# Fitting a minibinder to polyamine aminopropyltransferase

A proline sits in a surface loop of polyamine aminopropyltransferase from Pseudomonadota, between a methionine and a valine. This loop, with neighboring loops, a strand and a helix, forms the site for a 64-residue minibinder.

Target sequence: MSLDNTWFTEIHQDTAFSLRMKEKLHEEQTPFQKIEIYETEGFGTLMVIDGCVMLTDRDNFIYHEMMSHPVLYSHSDPKNVLIIGGGDCGTLREVLKHPEVKSATQVDIDERVTRLAEKYFPELCDSNDDPRAKLLFDDGIKYVQDAAPGSLDVIIIDSTDPVGPAEGLFSTAFYRDCIKALGPGGLLVQQSESPLLHTDSIIKPMHDSLRAAGFLDTLALHFPQCSYPSGWWTATMACKDMPVTFLREAQAEDKPFETHYYNAAIQRAAIACPEFFRKKLYG

Starting binder: GKEEIIRKIVNLSIMNYDVMKELTGLSDERILRHLRIFIQRNSDIYGVDFEEAFRRFLEKLRAR

The predicted pose of the binder on its target:
């Protein structure tokens, strides 16, 4: 049986991922990107940007939780958090569950992502009015360049794929600016694509660039993300001046908020290094 | 060779001990637990003997 026009399909290299649509809810070309919103038969509401799945109701909690909780529990006292991208606000929502956080600033270039998320994914935006939250619609690279030295504890780079405008977020120059903005023990985490599809093309160069910029240690977190190409995704943690390690493991065991995917055992397991990945990165 | 890799892991771990003690406020026991994990990870990554690397780390740390 062939797929017909009732399916949304993302093509990535020699693969395709498709979801059967119930209804197209919105289509908009912003100055930055094309945004589409669909209702799907099995995955709830779907946001697509420039033909790529950004999130669905069904699986976004895995990505948002893995982009937030591991890096925060890897920091001894994560007070000041910067999120680059993340315009759907799901990562911000997870960050704000942490009582240690005093300030969480989200910088996404495209305000329309946030306004559409408020309308079509309102639960992700429940924390937007938190007095600790600051939502800015601006250039994230410029924001980091201008940040006061040592002013940030954690930088979360929740961006699209490293093509076009997002390419600069994977550069050694950008990572040097991140190091300057980070205080002692400062951590970065960045979505880092599929180890199956992108180890040679994106992940290895990213780890090389992080180390070239001066990060002392890098560590990949592996997790499923079923609606992303291959269904297997990573986030890469990096620490400016010490090992990336699970400093607040006991606090994670007794976290004061509920999660749907993350727990301390998941954080410990997510760093296990598949042999092909180890060989490509280190061998 | 493997000897050079072990030596690098040990020296880096000694530096990390001092940095973590200053930056984290953790007890010596907790810092050693984290560095045991770090040494194990790097030993596995680079194909060297973990027990030897950790033993040398402890020796060098105690000799200070």
């Amino acid at each position: 049986m062939s797929l017909d026009n009732t399916w949304f399909t993302e093509i990535h290299q020699d693969t395709a991922f498709s979801l059967r649509m119930k209804e197209k809810l919105h289509e908009e070309q912003t100055p930055f990107q094309k945004i589409e919103i669909y209702e799907t038969e099995g995955f709830g509401t779907l946001m697509v940007i420039d033909g790529c799945v950004m999130l669905t109701d069904r699986d976004n909690f895995i990505y948002h939780e893995m982009m937030s909780h591991p890096v925060l529990y890897s920091h001894s006292d994560p007070k000041n958090v910067l999120i680059i991208g993340g315009g759907d606000c799901g990562t911000l929502r997870e960050v704000l569950k942490h009582p240690e956080v005093k300030s969480a600033t989200q910088v996404d270039i495209d305000e329309r992502v946030t306004r559409l998320a408020e309308k079509y994914f309102p639960e992700l935006c429940d924390s937007n009015d938190d007095p600790r939250a600051k939502l800015l619609f601006d250039d994230g690279i410029k924001y980091v360049q201008d940040a006061a030295p040592g002013s940030l504890d954690v930088i979360i780079i929740d961006s699209t794929d490293p093509v076009g405008p997002a390419e600069g977020l994977f550069s050694t120059a950008f990572y040097r600016d991140c190091i300057k903005a980070l205080g002692p023990g400062g951590l970065l985490v960045q979505q880092s694509e599929s180890p199956l599809l992108h180890t040679d093309s994106i992940i290895k160069p990213m780890h090389d660039s992080l180390r070239a910029a001066g990060f002392l240690d890098t560590l990949a977190l592996h997790f499923p993300q079923c609606s992303y190409p291959s269904g297997w995704w990573t986030a890469t943690m990096a620490c400016k001046d010490m090992p990336v390690t699970f400093l607040r493991e006991a606090q994670a065991e007794d976290k004061p908020f509920e999660t749907h995917y993350y727990n301390a055992a998941i954080q410990r397991a997510a760093i296990a290094c598949p042999e092909f990945f180890r060989k490509k990165l280190y061998g | 060779g493997k000897e050079e890799i072990i030596r690098k892991i040990v020296n880096l771990s000694i530096m990390n001990y001092d940095v973590m003690k200053e930056l984290t406020g953790l007890s010596d026991e907790r810092i050693l637990r984290h560095l045991r994990i770090f040494i194990q990870r790097n030993s596995d990554i680079y194909g060297v003997d973990f027990e030897e690397a950790f033993r040398r780390f402890l020796e060098k740390l105690r000799a200070r």

Nothing here is measured: every structure and every effect on binding is a model's prediction. Each round edits the parent, the best design so far. Edited positions always belong to the binder.

## Helix 2 and its neighbors

Round 1. What does R41L do in helix 2?

Result: It is strongly disfavored by the calculation. In the parent, R41 forms a salt bridge with target D217 and rests against L219. Leucine cannot pair with a carboxylate, which probably explains why the model can no longer place the binder reliably.

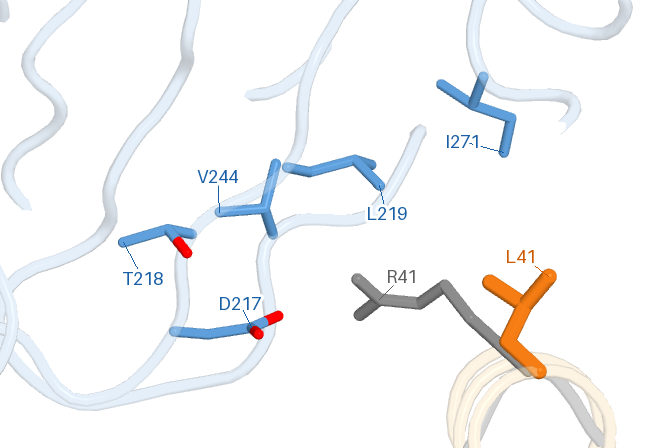
R41L overlaid on the parent's pose near target D217 and L219, with the old side chain gray, the new one orange and target residues blue. These views use one predicted model apiece and draw its polar contacts as dashes; the text counts only contacts that most of the models share.

Round 2. How do L23R, R41Y and I45L fare together?

Result: The calculation heavily disfavors them, and the binding mode becomes uncertain. The parent's L23 meets target P184, while I45 lies against Y282 and makes a backbone hydrogen bond to R278. Losing R41's charge again is a plausible cause, though arginine may also suit the proline poorly.

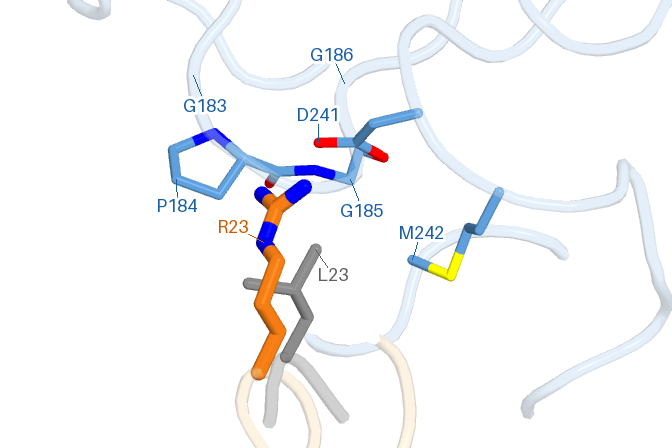
L23R overlaid on the parent's pose near target P184, G185 and M242.

Round 3. What follows from V19R, I45E and Y46W?

Result: This set is sharply disfavored. The parent's V19 grazes target D241 and M242, and both I45 and Y46 lean on Y282. Added charge or bulk could disturb either patch, but without a dependable pose the cause stays open.

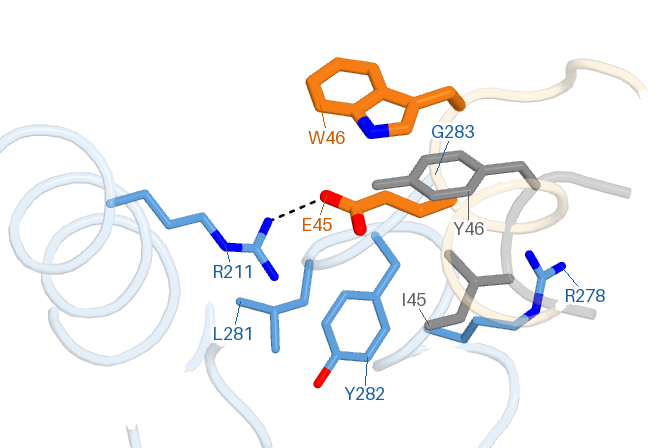
I45E and Y46W near target R278 and Y282.

## Helix 1 and the target's loops

Round 4. What about V19L, L23Y and I45V?

Result: They are disfavored by a wide margin, and the complex is too uncertain to read. Larger side chains might crowd the target's P184 and D241 loops, while valine offers Y282 less surface. No edit can be singled out.

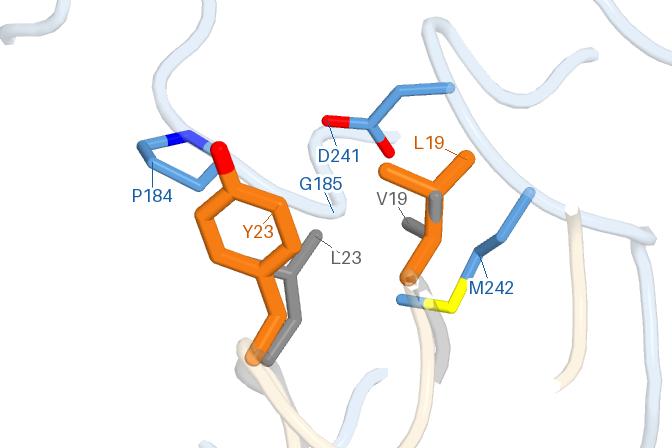
L23Y and V19L overlaid on the parent's pose near target P184, D241 and M242.

Round 5. How does V19T fare alone?

Result: The calculation strongly disfavors it. Threonine only brushes target D241. Binder N16 and M20 lose target P243, and T24 loses M242, while new contacts form with target S76, L216 and D217. A small edit appears to shift helix 1 against the loop.

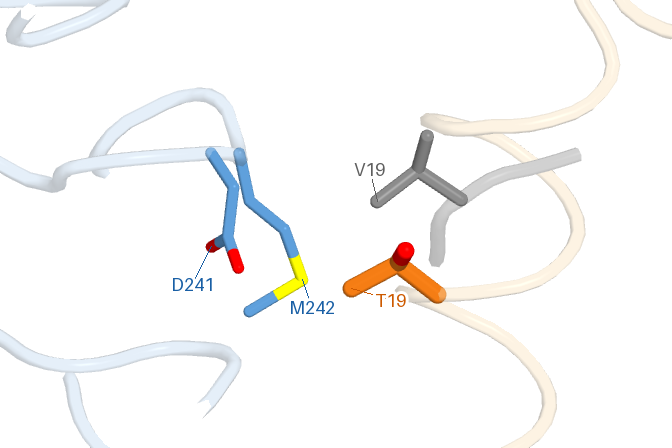
V19T beside target D241 and M242.

Round 6. What happens with L23K, L26F and R30I?

Result: The trio is heavily disfavored and leaves no trustworthy placement. In the parent, loop residue L26 and helix 2's R30 only skim target L247. Putting a charge at position 23, beside nonpolar P184, may be costly, but that edit is not isolated.

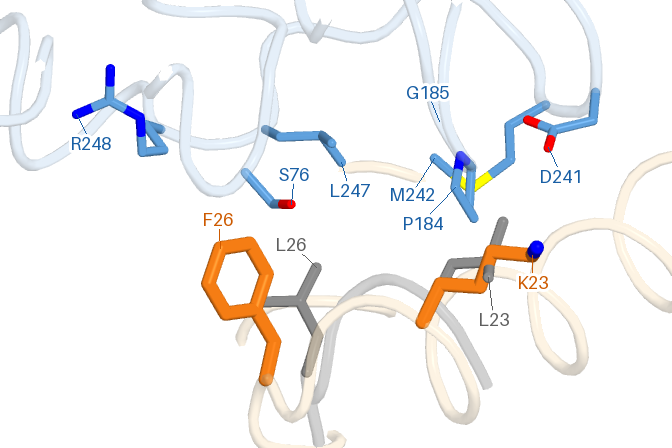
L23K and L26F near target P184, M242 and L247.

Round 7. What does L23I do?

Result: It is favored by the calculation, and this design becomes the parent. Isoleucine keeps leucine's contact with target P184 and adds G185 and M242. The two side chains are equal in size, so branching closer to the backbone probably gives a better fit between these loops.

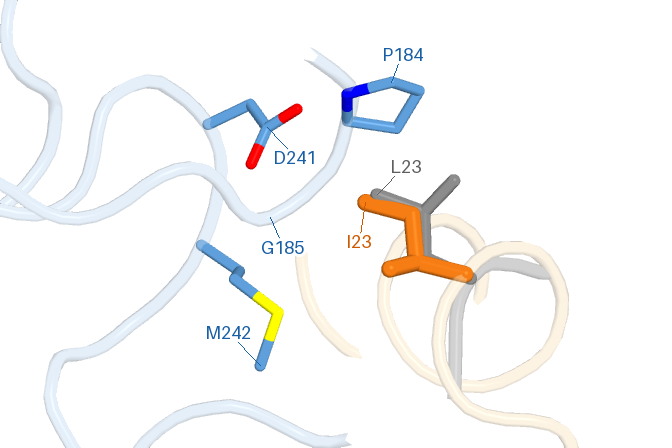
L23I among target P184, G185, D241 and M242.

Round 8. How do N11D and N16F fare in helix 1?

Result: The calculation favors the pair, and both carry forward. Where N16 meets only target P243, F16 also covers L216, D241 and M242. Binder V19 settles against D241, and F38 reaches D217. Position 11 makes no lasting contact before or after, so the broad nonpolar ring is the likelier contributor.

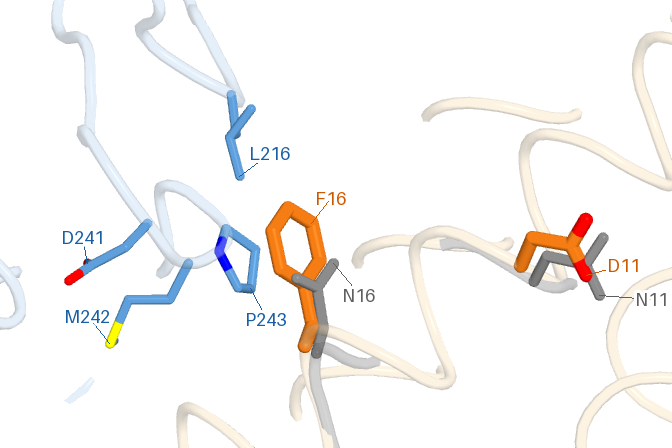
N16F and N11D, with target L216, D241, M242 and P243.

## Around target P243 and Y282

Round 9. What comes of R33E with F38L in helix 2?

Result: The pair is disfavored. Glutamate gives up R33's salt bridge to target E249, and L38 keeps P243 but no longer reaches D217. Binder F16 loses D241 and M242, and I23 takes over V19's contact with D241. Either the reversed charge or the smaller side chain could be responsible.

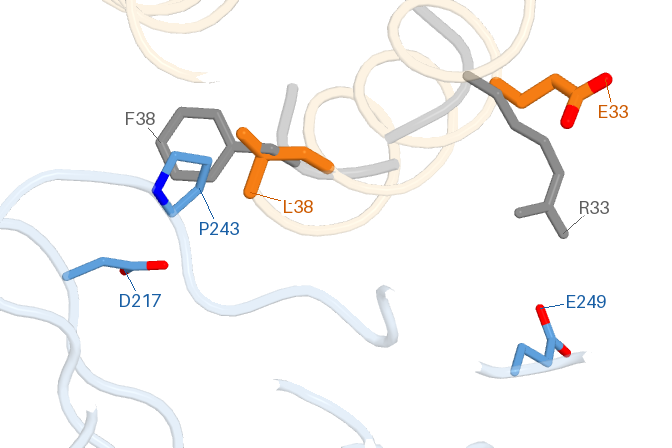
F38L and R33E, with target D217, P243 and E249.

Round 10. What do Y17F, V19N and F38Y do?

Result: These edits are favored, and all three enter the parent. N19 replaces valine's simple contact with a hydrogen bond to the backbone of target D241, a natural role for an amide. Y38 meets D217 and P243 just as phenylalanine does, and position 17 stays off the target. The hydrogen bond is a plausible explanation, though it is not tested alone.

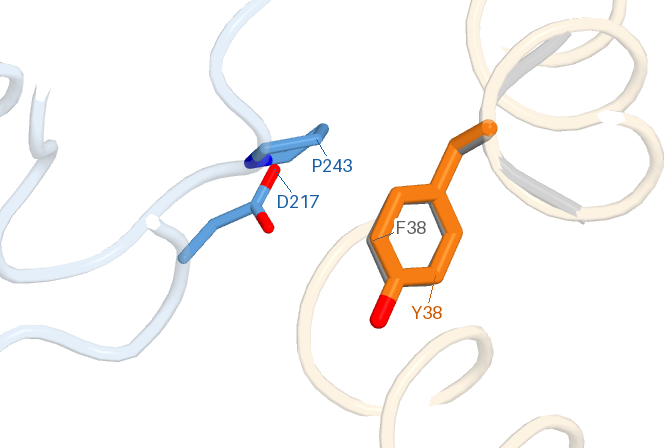
F38Y beside target D217 and P243.

Round 11. How do I45L and Y46K fare?

Result: The calculation is about neutral, so the parent stays. L45 keeps the backbone hydrogen bond to target R278 and the contact with Y282, and now nestles against C273 and R278. K46 still meets Y282, perhaps using its hydrocarbon stretch in place of tyrosine's ring.

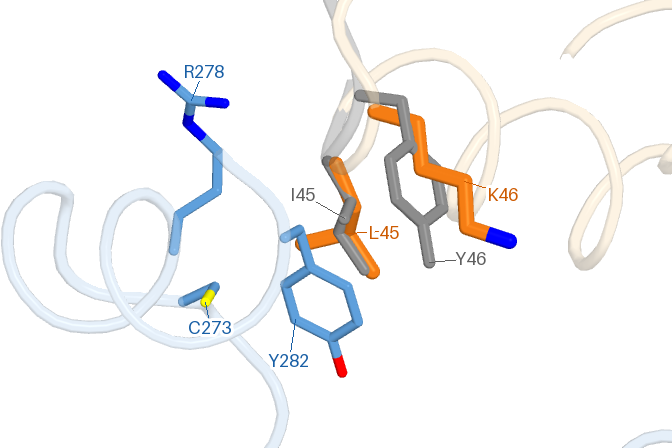
I45L and Y46K near target C273, R278 and Y282.

Round 12. What is the effect of L35I in helix 2?

Result: It is neither favored nor disfavored, and is not kept. L35 only grazes target P243, and isoleucine has no persistent contact, so there seems little to lose.

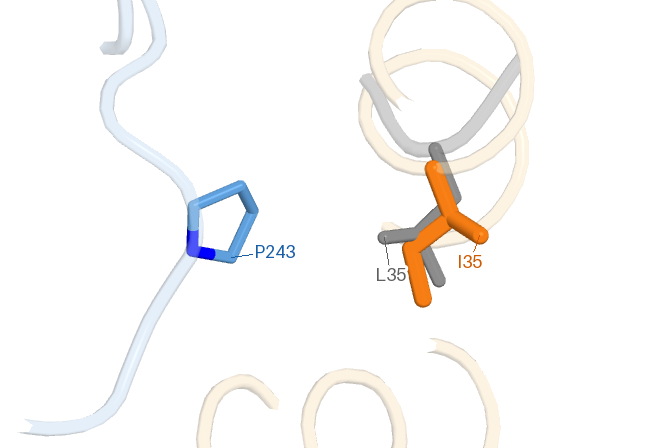
L35I near target P243.

## The edge by target L216 and D241

Round 13. What happens with L12Q, F16V and M20Y?

Result: The calculation strongly disfavors them. V16 keeps target L216 and P243 but loses D241 and M242, and binder Y38 loses D217. Y20 retains methionine's contacts, adding L247 and a hydrogen bond to T245. Q12, like leucine, skims L216. Losing the ring at 16 may outweigh the gains, or tyrosine may crowd the loop.

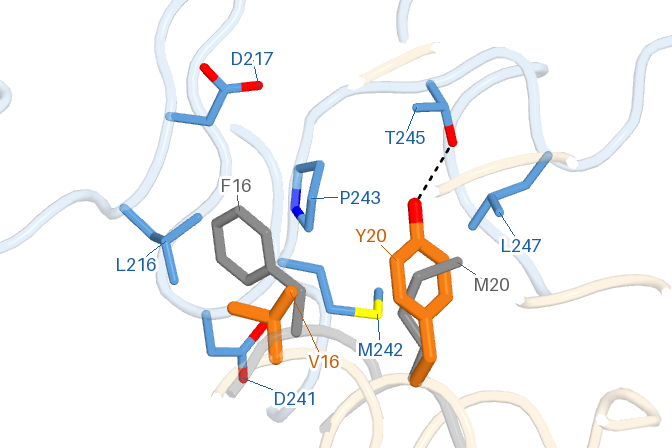
M20Y and F16V, with target L216, M242, P243, T245 and L247.

Round 14. What about L12F with L35V?

Result: The calculation shows no real preference, and the parent is unchanged. F12 remains at the fringe of target L216, and V35 loses leucine's faint touch on P243. Both positions look peripheral.

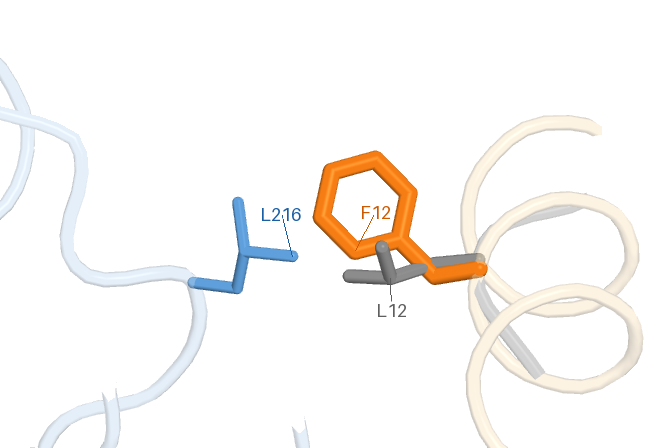
L12F near target L216.

Round 15. How do F16D and Y46K fare?

Result: They are sharply disfavored, and the model finds no convincing arrangement. Y46K is tolerated alongside I45L in round 11, so suspicion falls on F16D. It removes the ring covering target L216, M242 and P243, and brings a negative charge near D217 and D241.

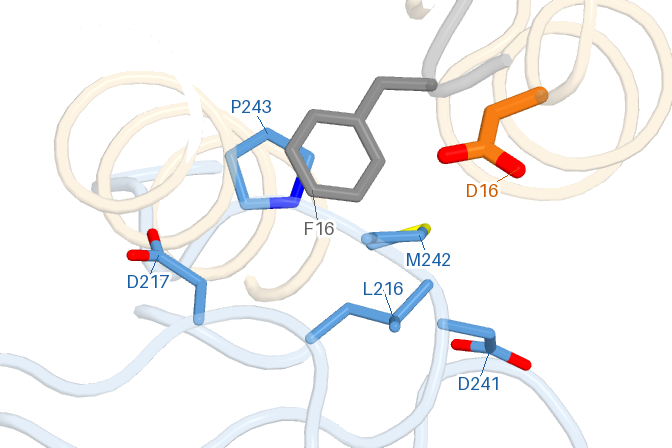
F16D overlaid on the parent's pose near target L216, D217, D241 and P243.

Round 16. What do N19T and Y46E do?

Result: This pair is heavily disfavored by the calculation. T19 loses the hydrogen bond to target D241, E46 leaves Y282, and binder F16 loses D241 and M242. Binder R30, R33 and K60 gain polar contacts, apparently without compensating. Threonine's failure in round 5 points toward position 19, but glutamate may share the blame.

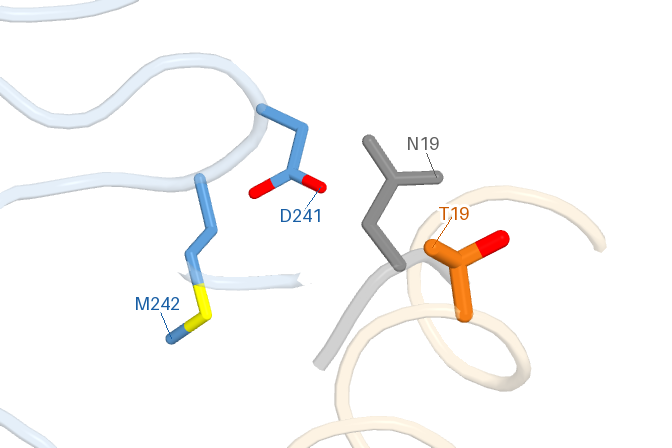
N19T beside target D241 and M242.

## The whole interface

The best design comes from round 10 and carries N11D, N16F, Y17F, V19N, L23I and F38Y. The calculation strongly favors it over the start and models its interface with confidence.

Final binder: GKEEIIRKIVDLSIMFFDNMKEITGLSDERILRHLRIYIQRNSDIYGVDFEEAFRRFLEKLRAR

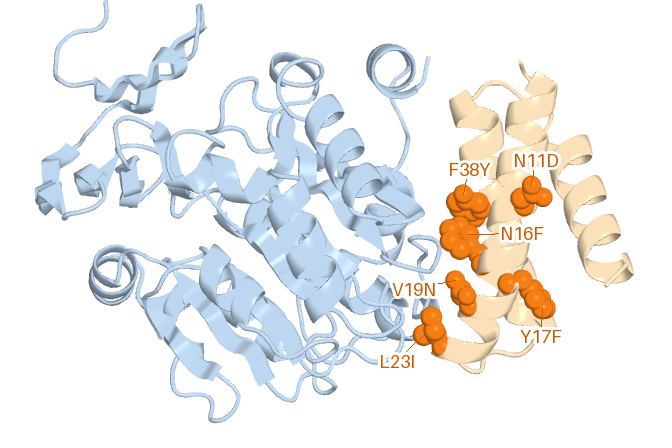
The final complex, with the target pale blue, the binder pale orange and side chains that differ from the start as orange spheres.

On helix 1, the predictions favor nonpolar cover for the target's loops: phenylalanine at 16 across L216, M242 and P243, methionine at 20 against M242 and P243, and isoleucine at 23 between P184 and M242. Asparagine at 19 supplies a hydrogen bond to the D241 backbone, and binder T24 meets S76 and M242.

On helix 2, they favor arginine at 41, which pairs with target D217 and hydrogen-bonds to the V244 backbone, and an aromatic ring at 38 against D217 and P243. Binder H34, never edited, hydrogen-bonds to target T245. Positions 45 and 46 offer hydrocarbon surface to Y282, as either isoleucine with tyrosine or leucine with lysine. Positions 12 and 35 tolerate the nonpolar swaps tried.

The clearest things to avoid are leucine at 41 and threonine at 19, each disfavored alone. Combined edits also argue, less firmly, against small or acidic residues at 16, charged or aromatic ones at 23, and glutamate at 45 or 46.